Side-chain swaps in a nanobody designed against virB7

The starting design was a 118-residue nanobody, modeled with all three binding loops (CDRs) against a loop-rich surface of its target, the type IV secretion system putative lipoprotein virB7.

Target sequence: MKKIFLLAAVALVALSGCNAPKDGYELVWADEFEQDGAPNPENWTYELMRKGQVNNEEQEYVESLDNAWVEDGILHIKAIKDGDRITSARLISQGKQSWTYGRVEARLKVPAGLGVWPAFWMLPNKSQYGGWPRCGEIDIMEFVGYQPTTIHGTIHTGKYNHMIGTQKGTNTQVPTCTEDYHIYTLDWTPENITISVDGNAYFSFDNDGAGDPGTWPFDQPFYIIMNVAFGGGWGGAEGVDYNVLPAEMLVDWVRVYQKTAE

Starting nanobody: QVQLVETGGGLVQAGGSLRLSCATSGFPLSLRIAGWYRQAPGKERELVASIDPDGGTYYADSVKGRFTISRDNAKNTISLEMNSLKPDDTAVYYCNIRVLRETEPLNWGQGTQVTVSS

Here is the predicted structure of the unmutated complex.
Amino acid sequence: MKKIFLLAAVALVALSGCNAPKDGYELVWADEFEQDGAPNPENWTYELMRKGQVNNEEQEYVESLDNAWVEDGILHIKAIKDGDRITSARLISQGKQSWTYGRVEARLKVPAGLGVWPAFWMLPNKSQYGGWPRCGEIDIMEFVGYQPTTIHGTIHTGKYNHMIGTQKGTNTQVPTCTEDYHIYTLDWTPENITISVDGNAYFSFDNDGAGDPGTWPFDQPFYIIMNVAFGGGWGGAEGVDYNVLPAEMLVDWVRVYQKTAE
Amino acid sequence: QVQLVETGGGLVQAGGSLRLSCATSGFPLSLRIAGWYRQAPGKERELVASIDPDGGTYYADSVKGRFTISRDNAKNTISLEMNSLKPDDTAVYYCNIRVLRETEPLNWGQGTQVTVSS
Repeated sequence: MKKIFLLAAVALVALSGCNAPKDGYELVWADEFEQDGAPNPENWTYELMRKGQVNNEEQEYVESLDNAWVEDGILHIKAIKDGDRITSARLISQGKQSWTYGRVEARLKVPAGLGVWPAFWMLPNKSQYGGWPRCGEIDIMEFVGYQPTTIHGTIHTGKYNHMIGTQKGTNTQVPTCTEDYHIYTLDWTPENITISVDGNAYFSFDNDGAGDPGTWPFDQPFYIIMNVAFGGGWGGAEGVDYNVLPAEMLVDWVRVYQKTAE
Repeated sequence: QVQLVETGGGLVQAGGSLRLSCATSGFPLSLRIAGWYRQAPGKERELVASIDPDGGTYYADSVKGRFTISRDNAKNTISLEMNSLKPDDTAVYYCNIRVLRETEPLNWGQGTQVTVSS
């Protein structure tokens, strides 16, 4: 139980966040969401975006505890309809927490409903290769409500991106993804990106070794993004049902591991 | 139910211009990635230009600076303005749509022939 408060044995709280090495990986950072209230500002920024700013999505992203807050060890990210206005949150770790290579994973539960589009993904912290898509994008988990049991993992690069239909990725079936927590994992090395759900890899993408950032821009630091979108080009591809709002993604923890020196 | 109909092809001299139009129906055009592809005899179909819901565009290197894709969501129309045409632009041109994040086109039109004489 990662949310146990230890009174006189404060050292045990620090140990509860430390995993034994797996495959030579050691925990280098985590947010266990232990402090109720706003998401920890040392880790997260509310990214502000107007309605339709990206992908013709129907929500705006705002800075409000109504749309993202921590309670009882869980981060809540919630899309809310108030009249014609839809608000949500997009939390980013840019400029605060970023990594090159490692195991990046989160235990989360996605919302159900026609129109929802929750995501757990990464962009470069400060791109060395220009703007999107050349800068790279790693989508560890995307879900759209019209595909209620399907989880997607995708990468985008200059050569492999959705503008030209060449992005690399696939999907897997997770029948309980809206009812229960699952662990969504990126394994990221100089040679390969692998995306898994509950330890089951379903997508693998190799570095071609050409030294071309147009096919492999993933040799630079990336930051984490977590958001709930509504509608838009993918979430709304089969229409929306406004009665599903409010809808929320629940995040138990986010953890990053890196290999120790051999 | 879903329909895509290309018009505007024809015979034109090198250096000339044509404007292709694609009338669409049966889906919300504003939410799709729209594209123009072409296929020359004996060659594979290739993407020429695309436009996303945000108005972002892509152009193949062979047409960049000469072709312009546009979309009119109110009229359900996708257009391709082709300037400074070359004989190598001779092909059947097809419009299509894709759902964002999907790799395969949902639907193709029947195509319109463009022939550029030298």

Every structure and effect described here came from computational prediction, and none was measured. Residues are numbered sequentially along each chain, without an antibody numbering scheme.

In the nanobody's CDR3, Leu100 nestled among the target's Asn55, Trp117, His162, Gly233 and Trp234. Beside it, Arg101 formed salt bridges with target Glu137 and Glu142, while Arg98 hydrogen-bonded to the backbone of target His162 and Met163. CDR2 spanned two target loops, one bearing Val54 to Asn56 and the other Met163 and Ile164. Each round changed the best design so far, called the template.

Round 1 introduced p.Ile33Asn in CDR1 and p.Gly56Tyr in CDR2. Predicted affinity sank far below the template's. Ile33 had rested against target His162, and Gly56 had only grazed target Met163. The variant could not be placed reliably, so lost nonpolar packing and crowding by tyrosine both remained possible causes. Neither swap was kept.

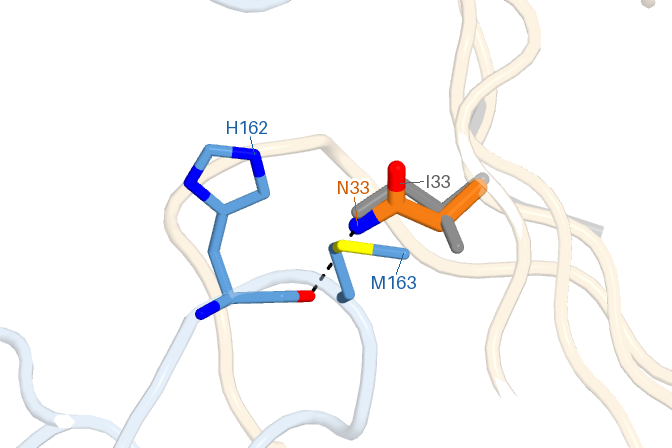
The p.Ile33Asn swap near target His162 and Met163, with the old side chain gray, the new one orange and target residues blue. These views use one predicted model apiece and draw its polar contacts as dashes; the description keeps to bonds found in a majority of the models.

Round 2 tried p.Ser50Ile in CDR2. Once it was in the sequence, predicted affinity was higher. Serine had hydrogen-bonded to the backbone of target Met163, whereas isoleucine packed against that residue. Covering a greasy methionine apparently outweighed losing both the bond and a contact between nanobody Thr103 and target Gln167. This variant became the template.

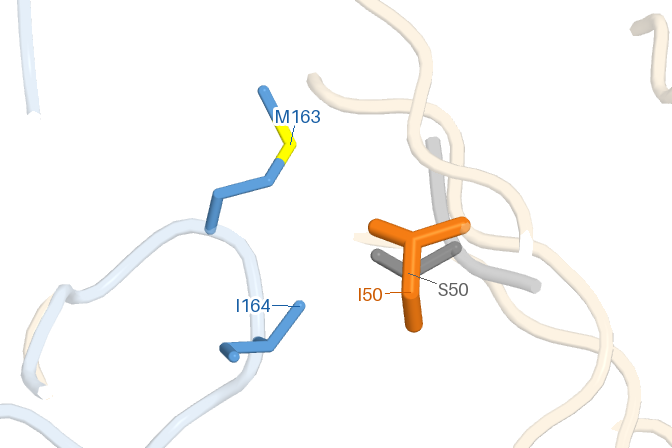
The p.Ser50Ile swap beside target Met163 and Ile164.

Round 3 paired p.Gly56Asn in CDR2 with p.Thr103Tyr in CDR3. Modeled binding improved. Asn56 leaned on target Met163, which glycine had scarcely reached. Thr103 had touched target Gly165, while tyrosine lay against target Gln167 and hydrogen-bonded to the backbone there and at Gly169. The longer reach of either side chain could have helped, and both were carried forward.

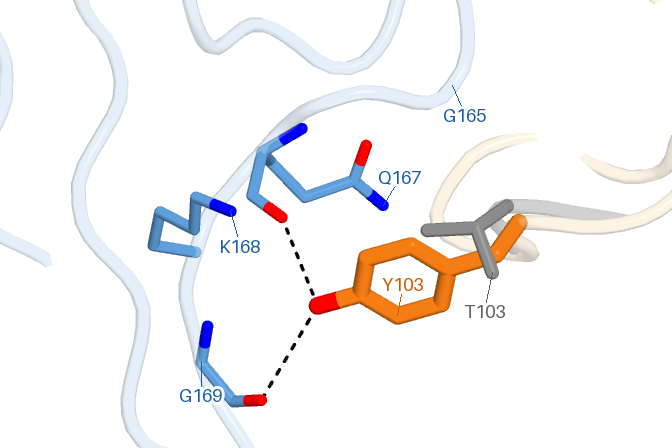
The p.Thr103Tyr swap with target Gly165, Gln167, Lys168 and Gly169.

Round 4 made the CDR3 swap p.Leu100Met. When it was modeled, the complex was about as stable as before. Methionine kept leucine's contacts with target Asn55, Trp117, Gly233 and Trp234, though not His162. This aromatic pocket seemed to accept either similarly sized nonpolar chain. The template retained leucine.

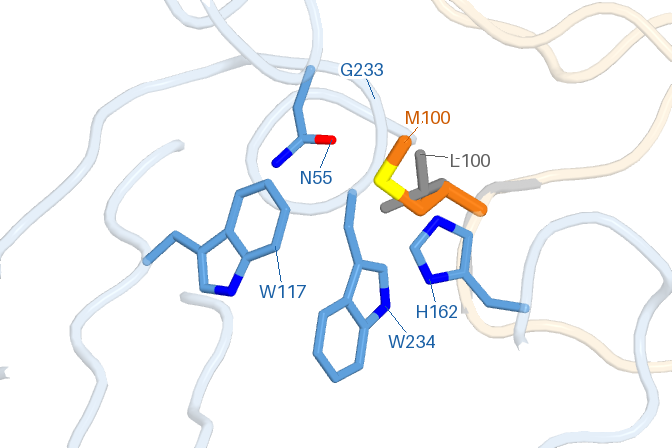
The p.Leu100Met swap among target Asn55, Trp117, His162, Gly233 and Trp234.

Round 5 combined p.Leu100Phe and p.Tyr103Thr in CDR3. The computed affinity trailed the template's by a wide margin. Phenylalanine touched the same pocket residues as leucine, while threonine fell back to target Gly165, giving up tyrosine's backbone bonds. Elsewhere, nanobody Arg101 gained a hydrogen bond to target His156, and nanobody Val99 left target Ala237. The missing bonds, an awkward fit for the rigid ring, or both may have been responsible. The pair was dropped.

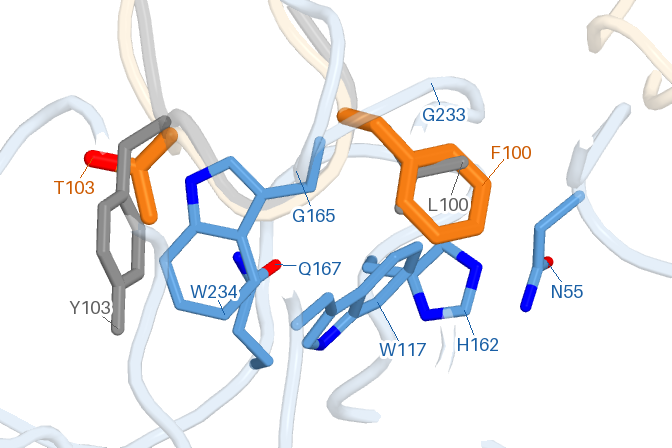
The p.Leu100Phe and p.Tyr103Thr swaps with target Trp117, His162, Gly165, Gln167 and Trp234.

Round 6 brought together p.Asp54Thr and p.Tyr58Asn in CDR2 and p.Arg98Lys in CDR3. The variant was expected to bind far more weakly than the template. Asp54 had touched target Val54 and bonded to the backbone of Asn55 and Asn56, Tyr58 had covered target Ile164, and Arg98 had held the target backbone at His162 and Met163. No dependable arrangement emerged, and the template stood. Lysine keeps arginine's charge but lacks its broad array of hydrogen-bond donors, one plausible cost among several.

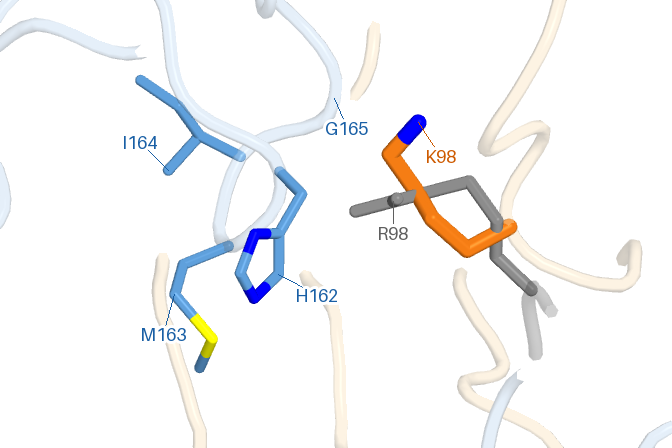
The p.Arg98Lys swap beside target His162 through Gly165.

Round 7 changed each CDR, with p.Arg32Tyr, p.Pro53Ile and p.Leu100Met. Predicted affinity rose above the template's. Arg32 by then only brushed target Ala237, and tyrosine found no lasting partner. Ile53 settled against target Asn55 and Asn56, which proline had hardly met, and Met100 kept all of leucine's neighbors. Nanobody Ser30 now bonded to target Asn56 through its side chain instead of its backbone, while nanobody Asp54 lost its bond to that residue and Val99 parted from target Ala237. Fuller packing by Ile53 was a plausible source of the gain, though it was not isolated here. All three swaps entered the template.

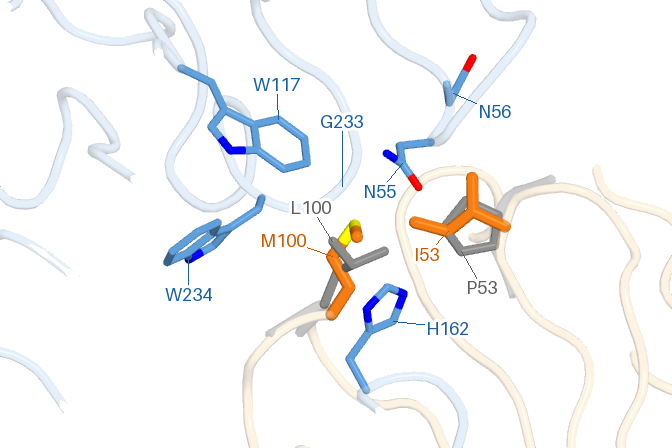
The p.Leu100Met and p.Pro53Ile swaps with target Asn55, Asn56, Trp117, His162 and Trp234.

Round 8 tested p.Ile50Val in CDR2 with p.Met100His in CDR3. With these in the sequence, predicted affinity was lower. Valine still touched target Met163 and added Ile164, while histidine stayed in the pocket but lost target Asn55. Nanobody Arg101 recovered its salt bridge to target Glu137, which the template lacked. A more polar pocket residue or a smaller side chain at position 50 may have hurt, and neither was adopted.

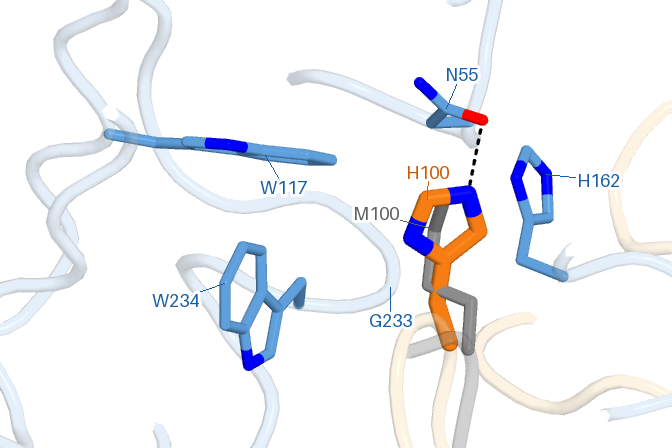
The p.Met100His swap among target Asn55, Trp117, His162, Gly233 and Trp234.

Round 9 tried p.Asp52Val in CDR2. Modeled binding was impaired. Both side chains lay against target Met163, and nanobody Arg101 again picked up target Glu137, so the contacts did not explain the decline. Aspartate stayed.

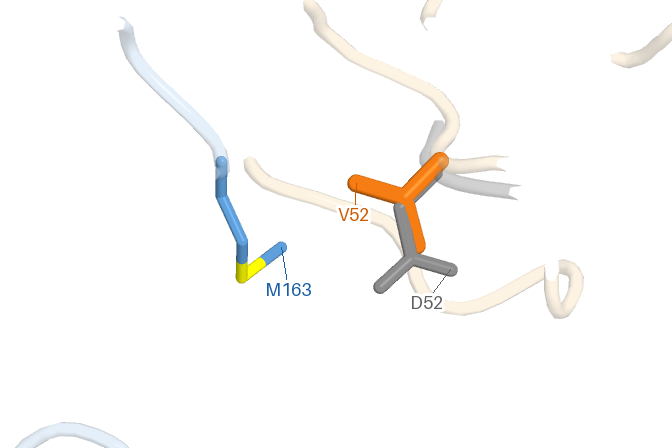
The p.Asp52Val swap next to target Met163.

Round 10 joined p.Ile33Met in CDR1 to p.Arg98Asn in CDR3. When they were modeled, the complex was greatly destabilized, with no trustworthy placement of the nanobody. Asparagine was probably too short to reproduce arginine's bonds to the backbone of target His162 and Met163, although methionine might also have disturbed Ile33's fit against that histidine. Both were discarded.

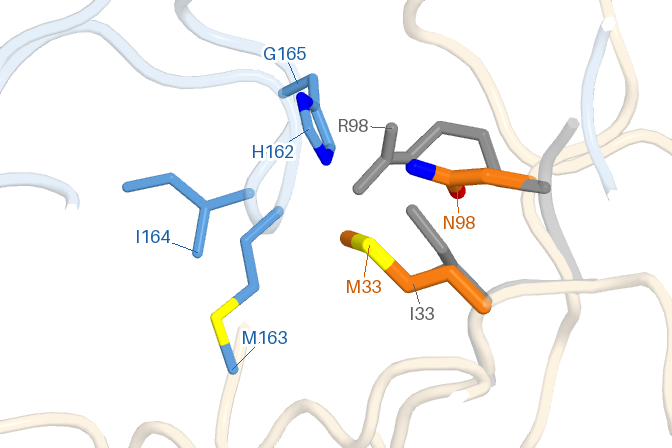
The p.Arg98Asn and p.Ile33Met swaps, laid onto the template's pose, near target His162 through Gly165.

Round 11 combined p.Asp52Phe in CDR2 with p.Arg98Thr and p.Glu102Arg in CDR3. The predicted affinity they conferred fell far short of the template's. Asp52 had adjoined target Met163, Arg98 had bonded to that loop, and Glu102 had skimmed target Gly165 and Gln167. With the variant's position uncertain, added bulk, lost bonds and reversed charge could not be told apart as causes. The template was retained.

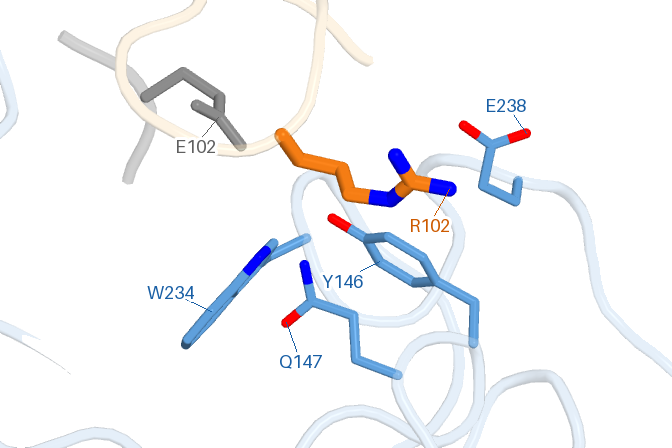
The p.Glu102Arg swap, laid onto the template's pose, with target Tyr146, Gln147, Trp234 and Glu238.

Round 12 introduced p.Ile50Lys and p.Asp54Leu in CDR2 and p.Arg98Val in CDR3. Much weaker binding was expected, and the variant, which had no convincing docked structure, was set aside. Lysine put a charge where isoleucine had covered target Met163, and neither leucine nor valine could offer side-chain hydrogen bonds to the target backbone. Any of these might have contributed.

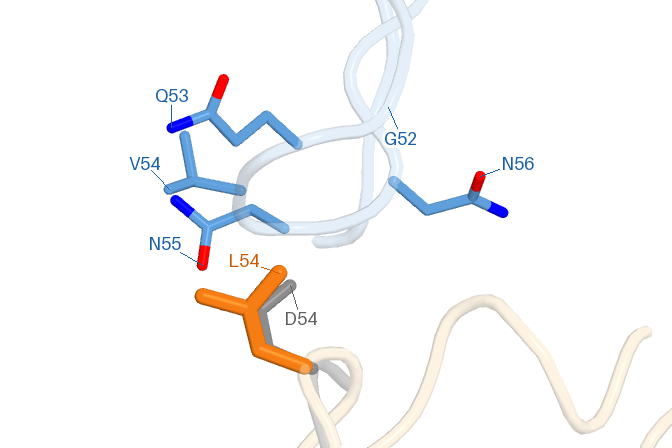
The p.Asp54Leu swap, overlaid on the template's pose, beside target Gly52 through Asn56.

Round 13 made p.Tyr58Arg in CDR2 along with p.Arg98Lys and p.Tyr103Lys in CDR3. Predicted affinity dropped far below the template's, and the new contacts could not be assigned. Flexible, charged chains were presumably poor substitutes for the rings that had lain on target Met163, Ile164 and Gln167, but Arg98's backbone bonds were again at stake too. None of the swaps was kept.

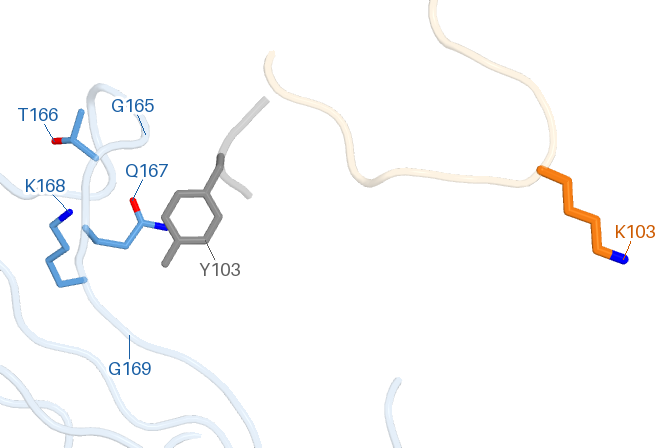
The p.Tyr103Lys swap, overlaid on the template's pose, along target Gly165 through Gly169.

Round 14 tested p.Ile53Asp in CDR2. Once it was in place, computed affinity was much lower. Isoleucine had pressed against target Asn55 and Asn56, whereas aspartate reached only Asn55. Lost packing and the cost of partly burying a charge likely outweighed the returning salt bridge between nanobody Arg101 and target Glu137. Isoleucine remained.

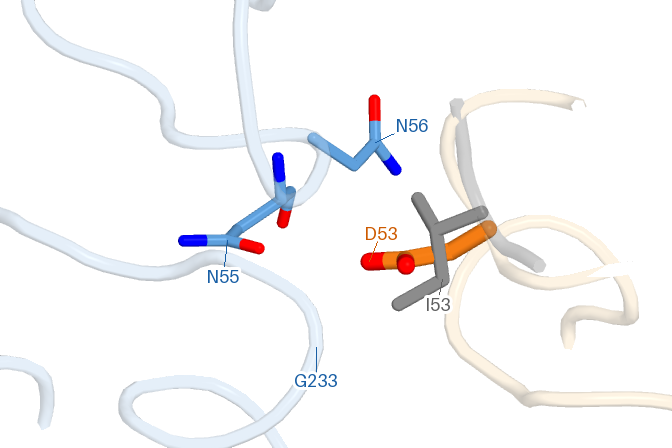
The p.Ile53Asp swap with target Asn55, Asn56 and Gly233.

Round 15 paired p.Asp54Asn in CDR2 with p.Tyr103Thr in CDR3. Predicted binding worsened. Asn54 kept the bond to the backbone of target Asn55 and added one to its side chain, but left Val54. Threonine again traded tyrosine's hold on target Gln167 for contact with Gly165. In CDR1, Ser30 reverted to bonding target Asn56 through its own backbone, and Leu31 lost touch with that residue. Either swap could have been the cause, and neither was adopted.

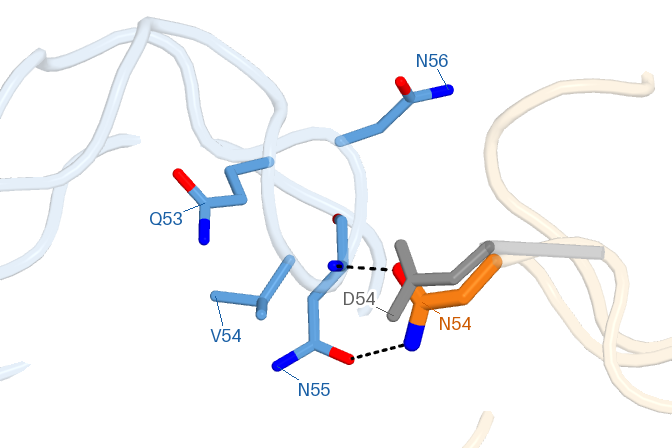
The p.Asp54Asn swap beside target Gln53 through Asn56.

The best design overall was the template from round 7, carrying p.Arg32Tyr, p.Ser50Ile, p.Pro53Ile, p.Gly56Asn, p.Leu100Met and p.Thr103Tyr. It was predicted to bind far better than the starting nanobody, with a confidently modeled interface.

Final nanobody: QVQLVETGGGLVQAGGSLRLSCATSGFPLSLYIAGWYRQAPGKERELVAIIDIDGNTYYADSVKGRFTISRDNAKNTISLEMNSLKPDDTAVYYCNIRVMREYEPLNWGQGTQVTVSS

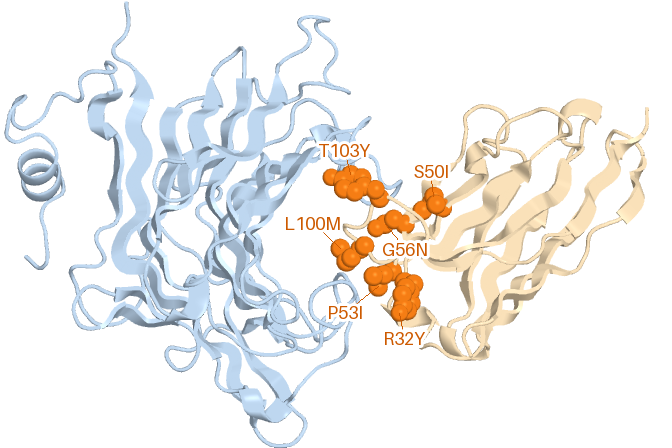
The final complex, with the target pale blue, the nanobody pale orange and side chains that differ from the start as orange spheres.

In the nanobody's CDR3, the predictions favored leucine or methionine at position 100, against target Trp117 and Trp234, and tyrosine at 103, along target Gln167. Arg101, never swapped, finished paired with target Asp139 and Glu142. Arg98 appeared to anchor the target backbone at His162 and Met163, since every variant lacking it fared far worse, though all carried other swaps. The same caution applied to nanobody Ile33, against target His162.

In CDR2, they favored isoleucine at 50 against target Met163 and at 53 against target Asn55 and Asn56, with the nanobody's Asp52, Asp54 and Tyr58 retained. The clearest things to avoid were aspartate at 53 and valine at 52, while phenylalanine or histidine at 100 and threonine or lysine at 103 were disfavored only in combination. Overall, the predictions rewarded close nonpolar packing alongside hydrogen bonds to the target's backbone, and an extra salt bridge was no assurance of a gain.